The target is MraZ, a transcriptional regulator from Clostridia, and the sequence used may be a single domain of it. Its site is built mostly from helices and loops, with hydrophobic patches among polar and charged residues.

Target sequence: MFLGEFIHSTDAKGRVFIPAKFREALGENFVVTRSVDHCLCVYPLSEWEKFTAKLDALPMVQARDVRRFFYSAASDASLDSQGRVLIPQVLRDYAKLEKDTVVIGVNSYIEIWAQSAWEAKKASEDAQSIENLMIALES

Starting design, an 84-residue helical minibinder: NVLMALVLIPDSALSYVMHTLAAKKGLDVEGKSDSEVKELIAENLELFEDLTETLFRIARAVQAEEQRQERERQRSRRGSRSHQ

Predicted starting complex, target first:
């Protein structure tokens, strides 16, 4: 269970500090992959298994590109002795990670954002309730 | 594509969203399982292209609401533990 926003940094080697609050639930080994929002997702192994079960339950032919999107970018990862994770260059490029980084909890998993991208994301989102969005879908 | 958005919708809302989406486009969803409705949507992807961005917004909104509810639960639990 991961909650909150934490401003951290990505170092020159591509290591991102994971908030101490998150480390126990994340475990020793976990998975990093990309998000459609151009950030990174960090899954504890148990949550990764649940996510892959969802991907594998999609219709095989029609969802091939969806599975490829997440699986081809997925990387096994672990924390170092200081609580940092090394993010592969390809994923750092995808998320455009910069020195100023935001690590956020999304209940079952963690997201890693460039700070500028996170601030732009928050600025662009309208405050809409789920009820209003569902009403729009239904109409 | 719409399947990408559907995989991102939390389980708490997924069944309702899929059935509503398919019914909106005139597909027969009565009595069908979630798996059957996913197949219907996948067989008719072009019908849902206009709703894909709305579905991504729904996924984000449900995620945000779950985070809000969990913060409230955590605040309650910490308050209770403080009394112990």
């Amino acid at each position: 269970m991961f909650l909150g926003e934490f401003i951290h940094s990505t170092d020159a080697k591509g290591r991102v500090f994971i908030p101490a609050k998150f480390r126990e639930a994340l475990g020793e080994n976990f998975v990093v992959t990309r998000s459609v929002d151009h950030c990174l997702c960090v899954y504890p192994l148990s949550e990764w298994e649940k996510f892959t079960a969802k991907l594998d339950a999609l219709p095989m032919v029609q969802a091939r590109d969806v599975r490829r999107f997440f699986y081809s970018a997925a990387s096994d990862a672990s924390l170092d002795s200081q609580g940092r994770v090394l993010i592969p260059q390809v994923l750092r490029d995808y998320a455009k990670l910069e020195k100023d980084t935001v690590v956020i909890g999304v209940n079952s998993y963690i997201e890693i954002w460039a700070q500028s991208a996170w601030e732009a994301k928050k600025a662009s989102e309208d405050a809409q309730s789920i009820e209003n969005l569902m009403i729009a879908l239904e109409s | 594509n719409v399947l990408m958005a559907l995989v991102l919708i939390p389980d708490s809302a997924l069944s309702y969203v899929m059935h509503t989406l398919a019914a909106k486009k005139g597909l027969d969803v009565e009595g069908k399982s979630d798996s059957e409705v996913k197949e219907l949507i996948a067989e008719n992807l072009e019908l849902f292209e206009d709703l894909t961005e709305t579905l991504f917004r729904i996924a984000r909104a449900v995620q945000a609401e779950e985070q809000r509810q969990e913060r409230e639960r955590q605040r309650s639990r910490r308050g209770s533990r403080s009394h112990q």

All structures and binding effects here are computed, not measured, and may be mistaken. Each step makes a substitution in the binder and is compared with the incumbent, the best design up to that point.

What does Leu3Phe do in the binder's first helix?

The design ranks about the same, so Leu3 stays. The leucine rests against target Gln62 and Ala63, while the ring lies on Pro59 and Ala63. Binder Asn1 gains a hydrogen bond to the Gln62 backbone, but Val7 stops packing against target Lys54, so gains and losses may cancel.

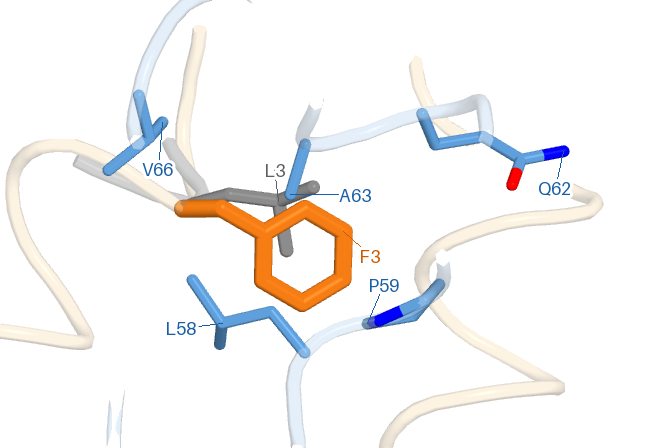
Leu3Phe near target Pro59, Gln62 and Ala63, with the old side chain gray, the new one orange and target residues blue. Each close-up shows one of several predicted models, with close polar atoms joined by dashes; the discussion ignores those that don't recur across predictions.

How does Asn1Ser fare at the binder's N-terminus?

Predicted affinity holds level, and Asn1 remains. Asparagine only grazes target Gln62 and Val66, and serine grazes just Val66. Binder Gln63 also loses its hydrogen bond to target Tyr109, at no evident cost.

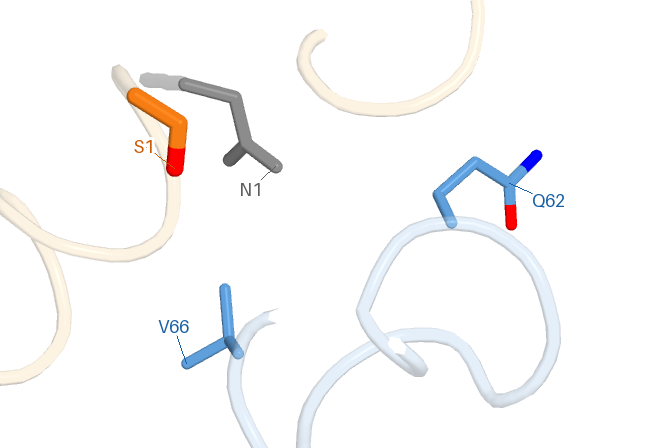
Asn1Ser beside target Gln62 and Val66.

What follows from Lys38Leu in the third helix?

It ranks better and becomes the incumbent. Lysine hardly reaches target Ala57 and Pro59, whereas leucine settles against Leu58 and Pro59. A nonpolar side chain probably suits this loop because it covers hydrophobic surface without bringing a charge along. The gain comes even though binder Phe56 loses contact with target Val36.

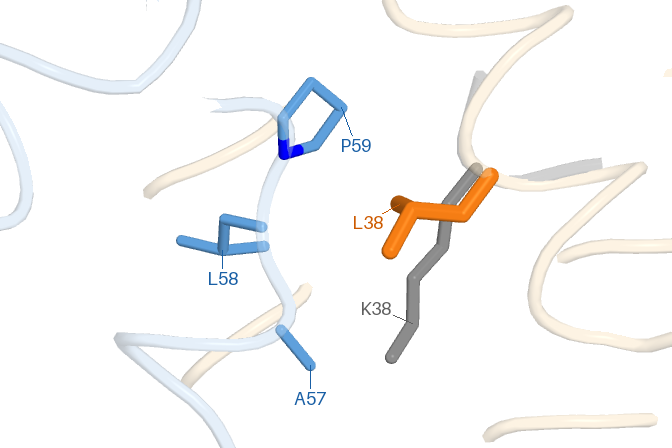
Lys38Leu with target Ala57, Leu58 and Pro59.

What about Val7Ala, back in the first helix?

Val7Ala underperforms in silico and is dropped, with the model unsure where the binder sits. Valine nestles against target Lys54, Leu55 and Leu58 and makes a backbone hydrogen bond to Lys54. Alanine has the same backbone, so the likelier cause is the loss of the methyl groups that fill this hydrophobic spot.

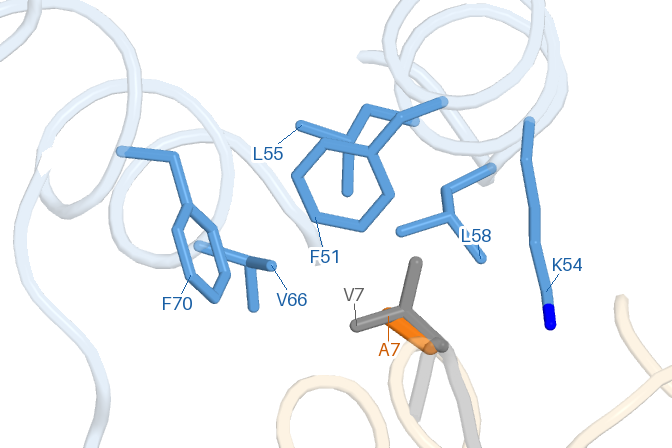
Val7Ala among target Phe51, Lys54, Leu55 and Leu58.

Does Glu43His in the third helix make a difference?

The ranking hardly moves, and Glu43 stays. Glutamate only brushes target Gln62, while histidine hydrogen-bonds to it. Elsewhere, binder Phe56 regains target Val36 and binder Arg57 forms a salt bridge with target Asp126, though binder Leu45 leaves Gln62. New polar contacts need not pay, perhaps because water satisfies such groups equally well.

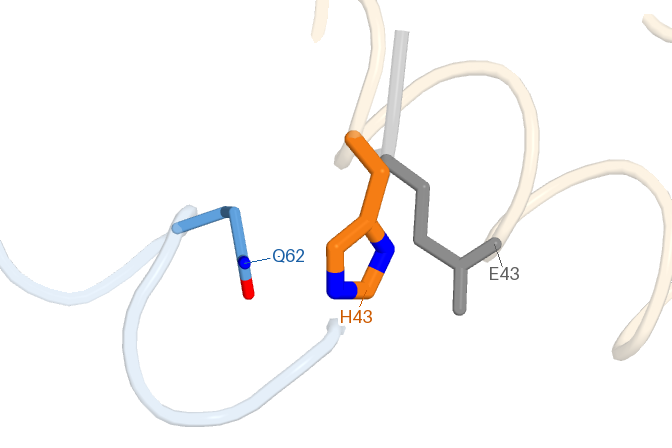
Glu43His next to target Gln62.

Farther along that helix, what comes of Gln67Asn?

It is expected to neither help nor hurt, and is not kept. Glutamine lies against target Val106, and the shorter asparagine merely skims Leu3, Val106 and Asn107 of the target. The glutamine's packing apparently contributes little.

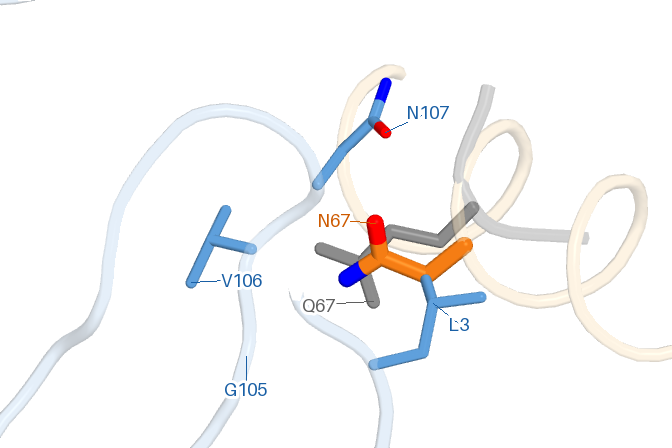
Gln67Asn near target Leu3, Val106 and Asn107.

How does the design respond to Glu39Val?

Predicted affinity falls, so Glu39 is retained. Both side chains make only glancing contact with target Pro59. Binder Phe56 recovers target Val36, while Val7 loses its packing on target Lys54. These shifts do not clearly explain the result, but a nonpolar residue may be poorly placed at a position that seems largely exposed.

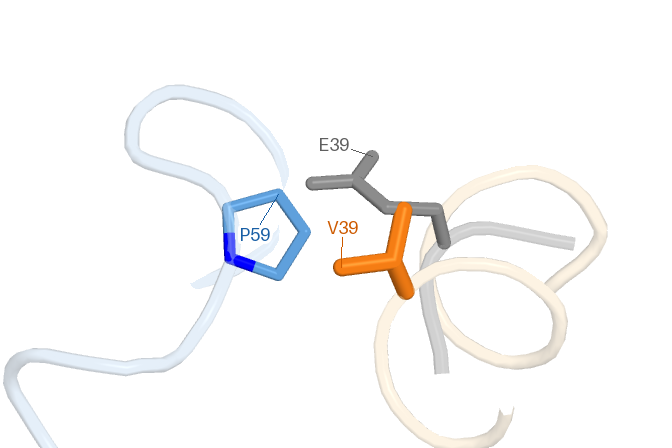
Glu39Val beside target Pro59.

One helical turn away, what is the effect of Ala42Asp?

This design ranks far worse, has no reliable binding pose and is discarded. Alanine's methyl group fits against target Pro59 and Gln62. Aspartate is larger and charged, so it plausibly crowds the loop and forces a carboxylate to shed water against a proline ring.

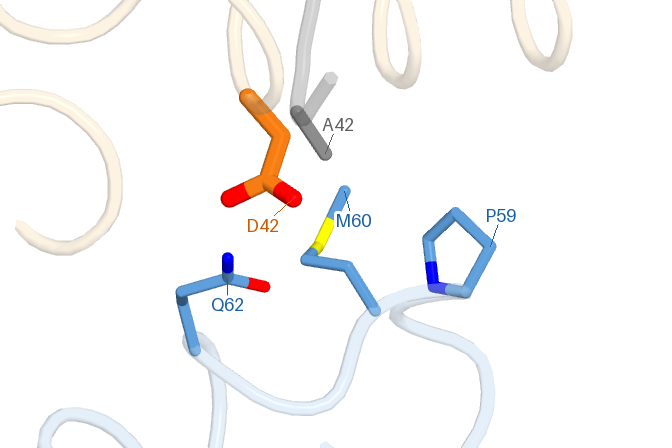
Ala42Asp with target Pro59, Met60 and Gln62.

Where does Glu43Gln leave the design?

It performs on a par with the incumbent in silico and is set aside. Glutamine touches target Gln62 as lightly as glutamate does, and binder Phe56 again meets target Val36. The negative charge at position 43 seems dispensable.

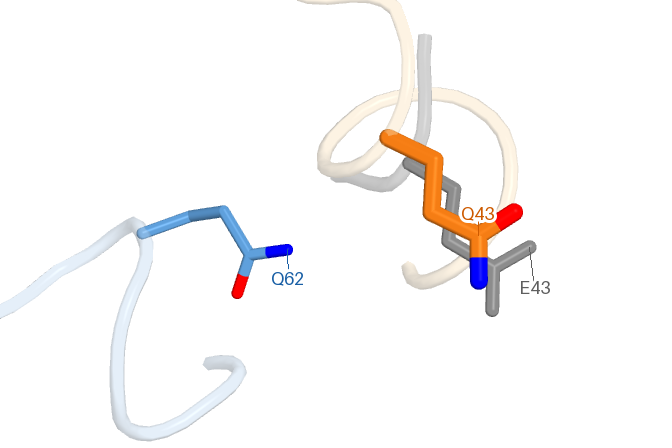
Glu43Gln next to target Gln62.

What happens with Glu39Leu?

Predicted affinity falls steeply, and the complex can no longer be modelled with confidence. Glu39 stays, although its slight contact with target Pro59 cannot account for so large a loss. Leucine favors helices, so valine's weak helix propensity cannot explain both results. The position may need a polar or acidic side chain.

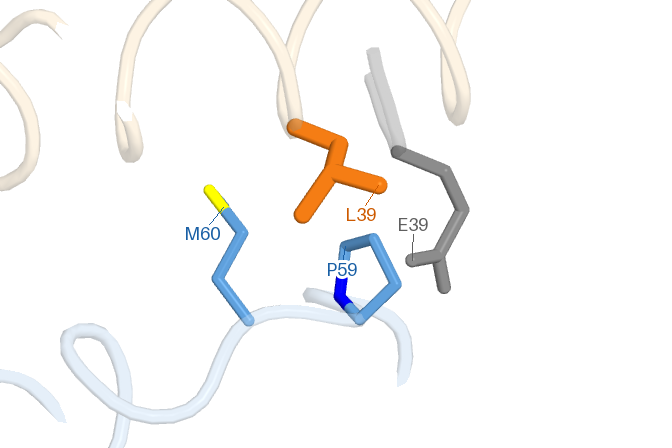
Glu39Leu near target Pro59 and Met60.

In the second helix, how does Lys24Phe compare?

It is expected to hurt and is rejected, and its placement on the target is uncertain. Lysine hydrogen-bonds to the backbone of target Leu137, Glu138 and Ser139 and lies along Leu137 and Glu138. A positive charge suits the exposed carbonyls at a helix's C-terminal end. Phenylalanine offers neither charge nor hydrogen bonds, which probably explains the loss.

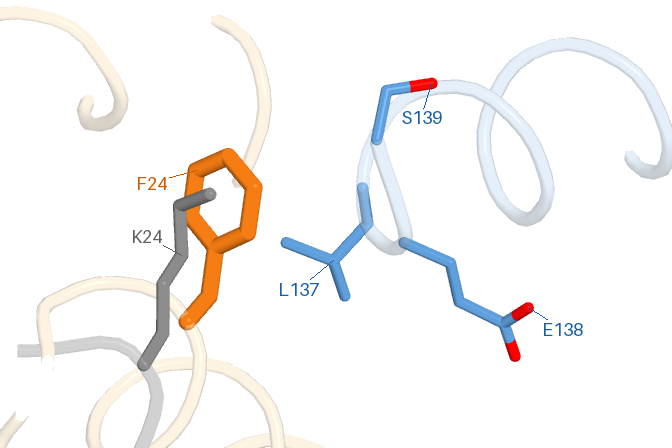
Lys24Phe with target Leu137, Glu138 and Ser139.

What does Leu3Phe do on an incumbent that carries Leu38?

This time it outperforms the incumbent in silico and takes its place. The ring keeps leucine's contacts with target Gln62 and Ala63 and extends to Leu58 and Pro59. Binder Asn1 hydrogen-bonds to the Gln62 backbone and Phe56 returns to target Val36, while binder Leu38 gives up Leu58. Since the same substitution was neutral alongside Lys38, its value appears to depend on its neighbors, with Phe3 and Leu38 perhaps covering the loop together.

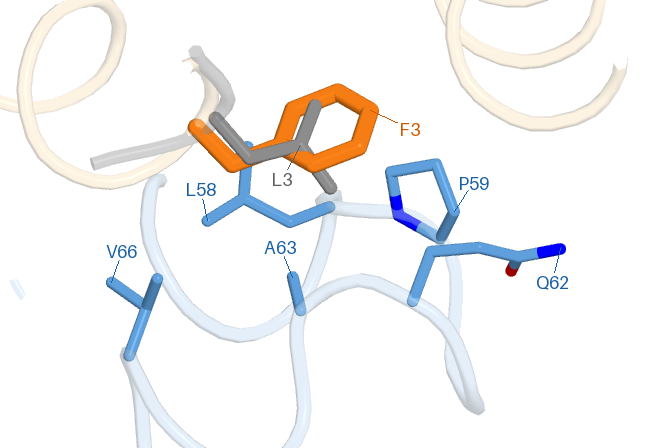
Leu3Phe among target Leu58, Pro59, Gln62 and Ala63.

Does Leu47Lys in the third helix change anything?

Predicted affinity is essentially unchanged, and Leu47 remains. Neither side chain makes lasting contact with the target, which probably explains why a new charge is tolerated.

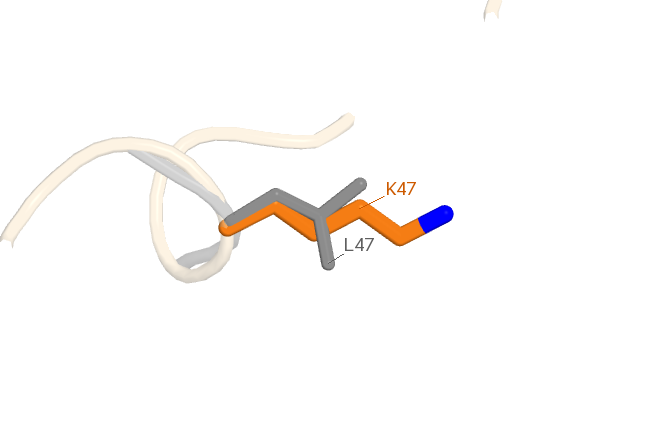
Leu47Lys, with no target residue near enough to be drawn.

What is the result of Phe3Ala?

The design ranks far worse and yields no trustworthy pose, so Phe3 stays. The ring spans target Leu58, Pro59, Gln62 and Ala63, a surface that a lone methyl group cannot cover. Together with the leucine results, this suggests that position 3 is an anchor that needs hydrophobic bulk.

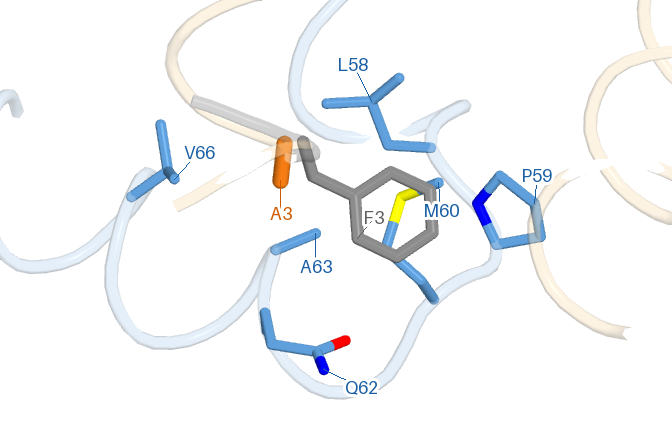
Phe3Ala with target Leu58, Pro59, Gln62 and Ala63.

Late in the third helix, how does Arg71Lys fare?

It ranks level with the incumbent and is not adopted. Both side chains are long and positive, and both just graze target Leu3, so the interface changes little.

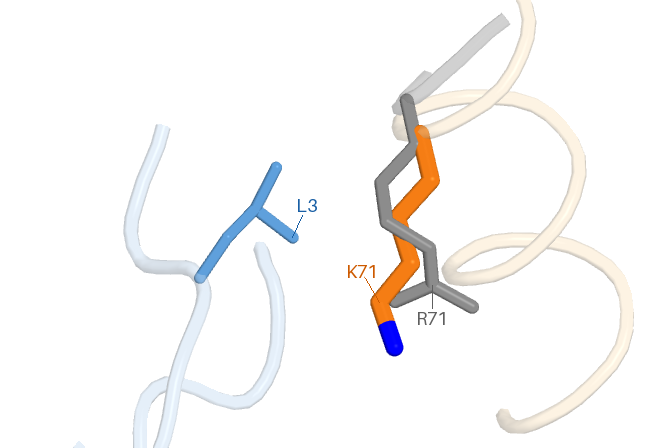
Arg71Lys beside target Leu3.

What does Gln67Tyr bring?

It underperforms in silico and is left behind. In this incumbent, glutamine contacts target Leu3 and Val106. Tyrosine keeps Leu3 and hydrogen-bonds to the backbone of target Gly4, but gives up Val106, and binder Leu55 comes away from target Leu137. The ring may be too large for the space, nudging the helix out of position.

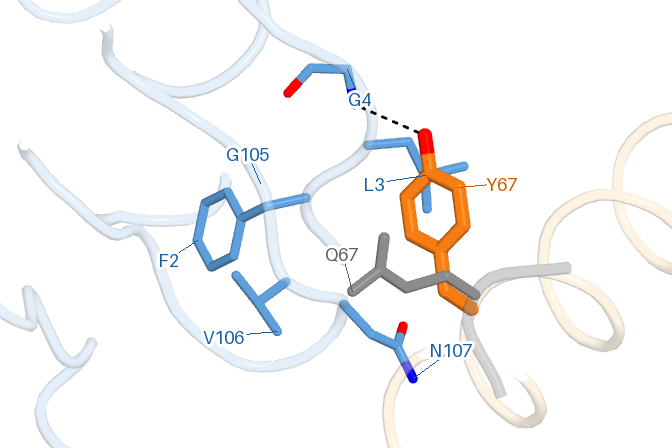
Gln67Tyr near target Leu3, Gly4 and Val106.

And Gln67Val at the same position?

Predicted affinity rises, making this the incumbent. Valine drops glutamine's contact with target Leu3 and keeps the one with Val106, so the gain does not come from touching more residues. Given that polar asparagine was neutral and bulky tyrosine ranked worse, a compact nonpolar group seems the best match for Val106.

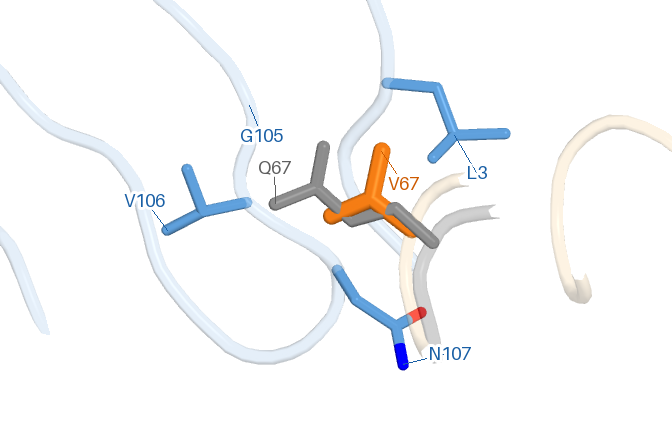
Gln67Val near target Leu3 and Val106.

How does Glu43Asn turn out?

No change in binding is predicted, and Glu43 is kept. Glutamate now has no persistent target contact, and asparagine only brushes target Gln62. As with histidine and glutamine, this peripheral position looks indifferent to which polar residue it holds.

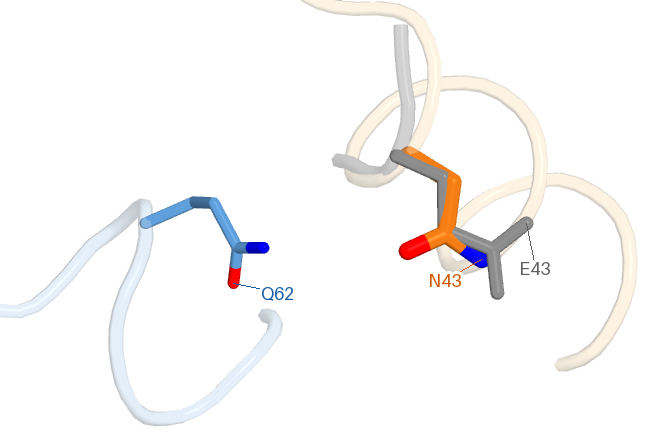
Glu43Asn next to target Gln62.

Near the binder's C-terminus, what does Ser80Gly do?

The ranking stays about the same, so Ser80 remains. Neither residue engages the target steadily, and any flexibility that glycine adds is probably too remote to matter.

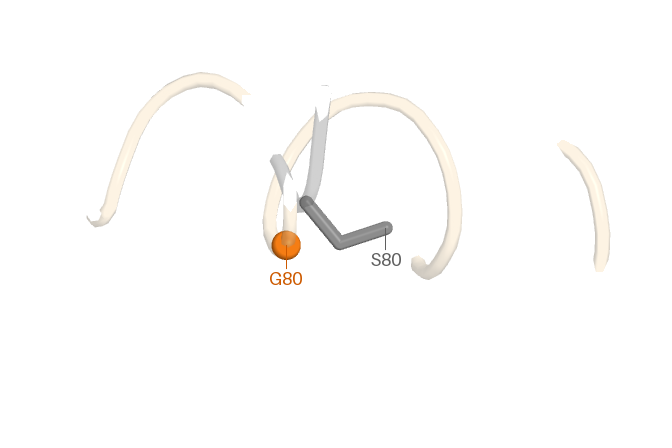
Ser80Gly, with no target residue close enough to be shown.

The best design overall carries Lys38Leu, Leu3Phe and Gln67Val. It ranks far better than the start, and its interface is modelled with confidence.

Final sequence: NVFMALVLIPDSALSYVMHTLAAKKGLDVEGKSDSEVLELIAENLELFEDLTETLFRIARAVQAEEVRQERERQRSRRGSRSHQ

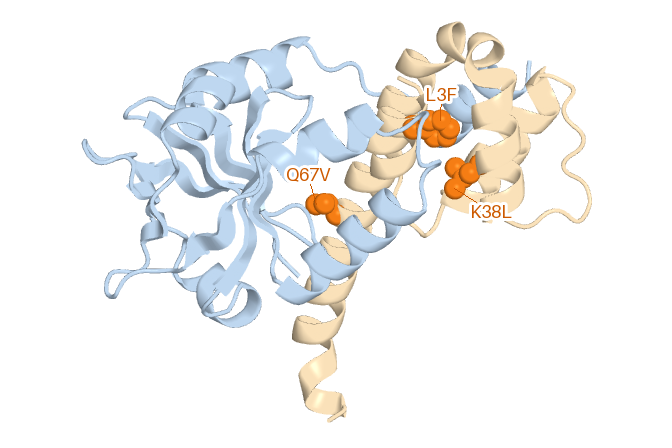
The whole final complex, with the target pale blue, the binder pale orange and side chains that differ from the start as orange spheres.

What, then, does this target want from a binder?

The predictions favor close nonpolar cover of the target's stretch from Lys54 to Ala63. That means a large hydrophobic side chain at binder position 3, ideally phenylalanine together with leucine at 38, along with valine at 7 and a small, uncharged alanine at 42. They also favor compact valine at 67 against target Val106, lysine at 24 by the target's C-terminus, and keeping glutamate at 39.

Other modelled contacts go untested by substitution. Binder Met4 sits among target Val36, Val66, Phe69 and Phe70, and binder Tyr16, Val17, Leu51 and Ile58 help cover the target helix bearing Leu133, Met134 and Leu137. Binder Asp11 and Arg60 form salt bridges with target Lys54 and Asp37, respectively.

The predictions argue against shrinking positions 3 or 7 to alanine, or placing aspartate at 42, aromatic rings at 24 or 67, or hydrophobic residues at 39. Positions 1, 43, 47, 71 and 80 tolerate the substitutions tried, with no expected gain.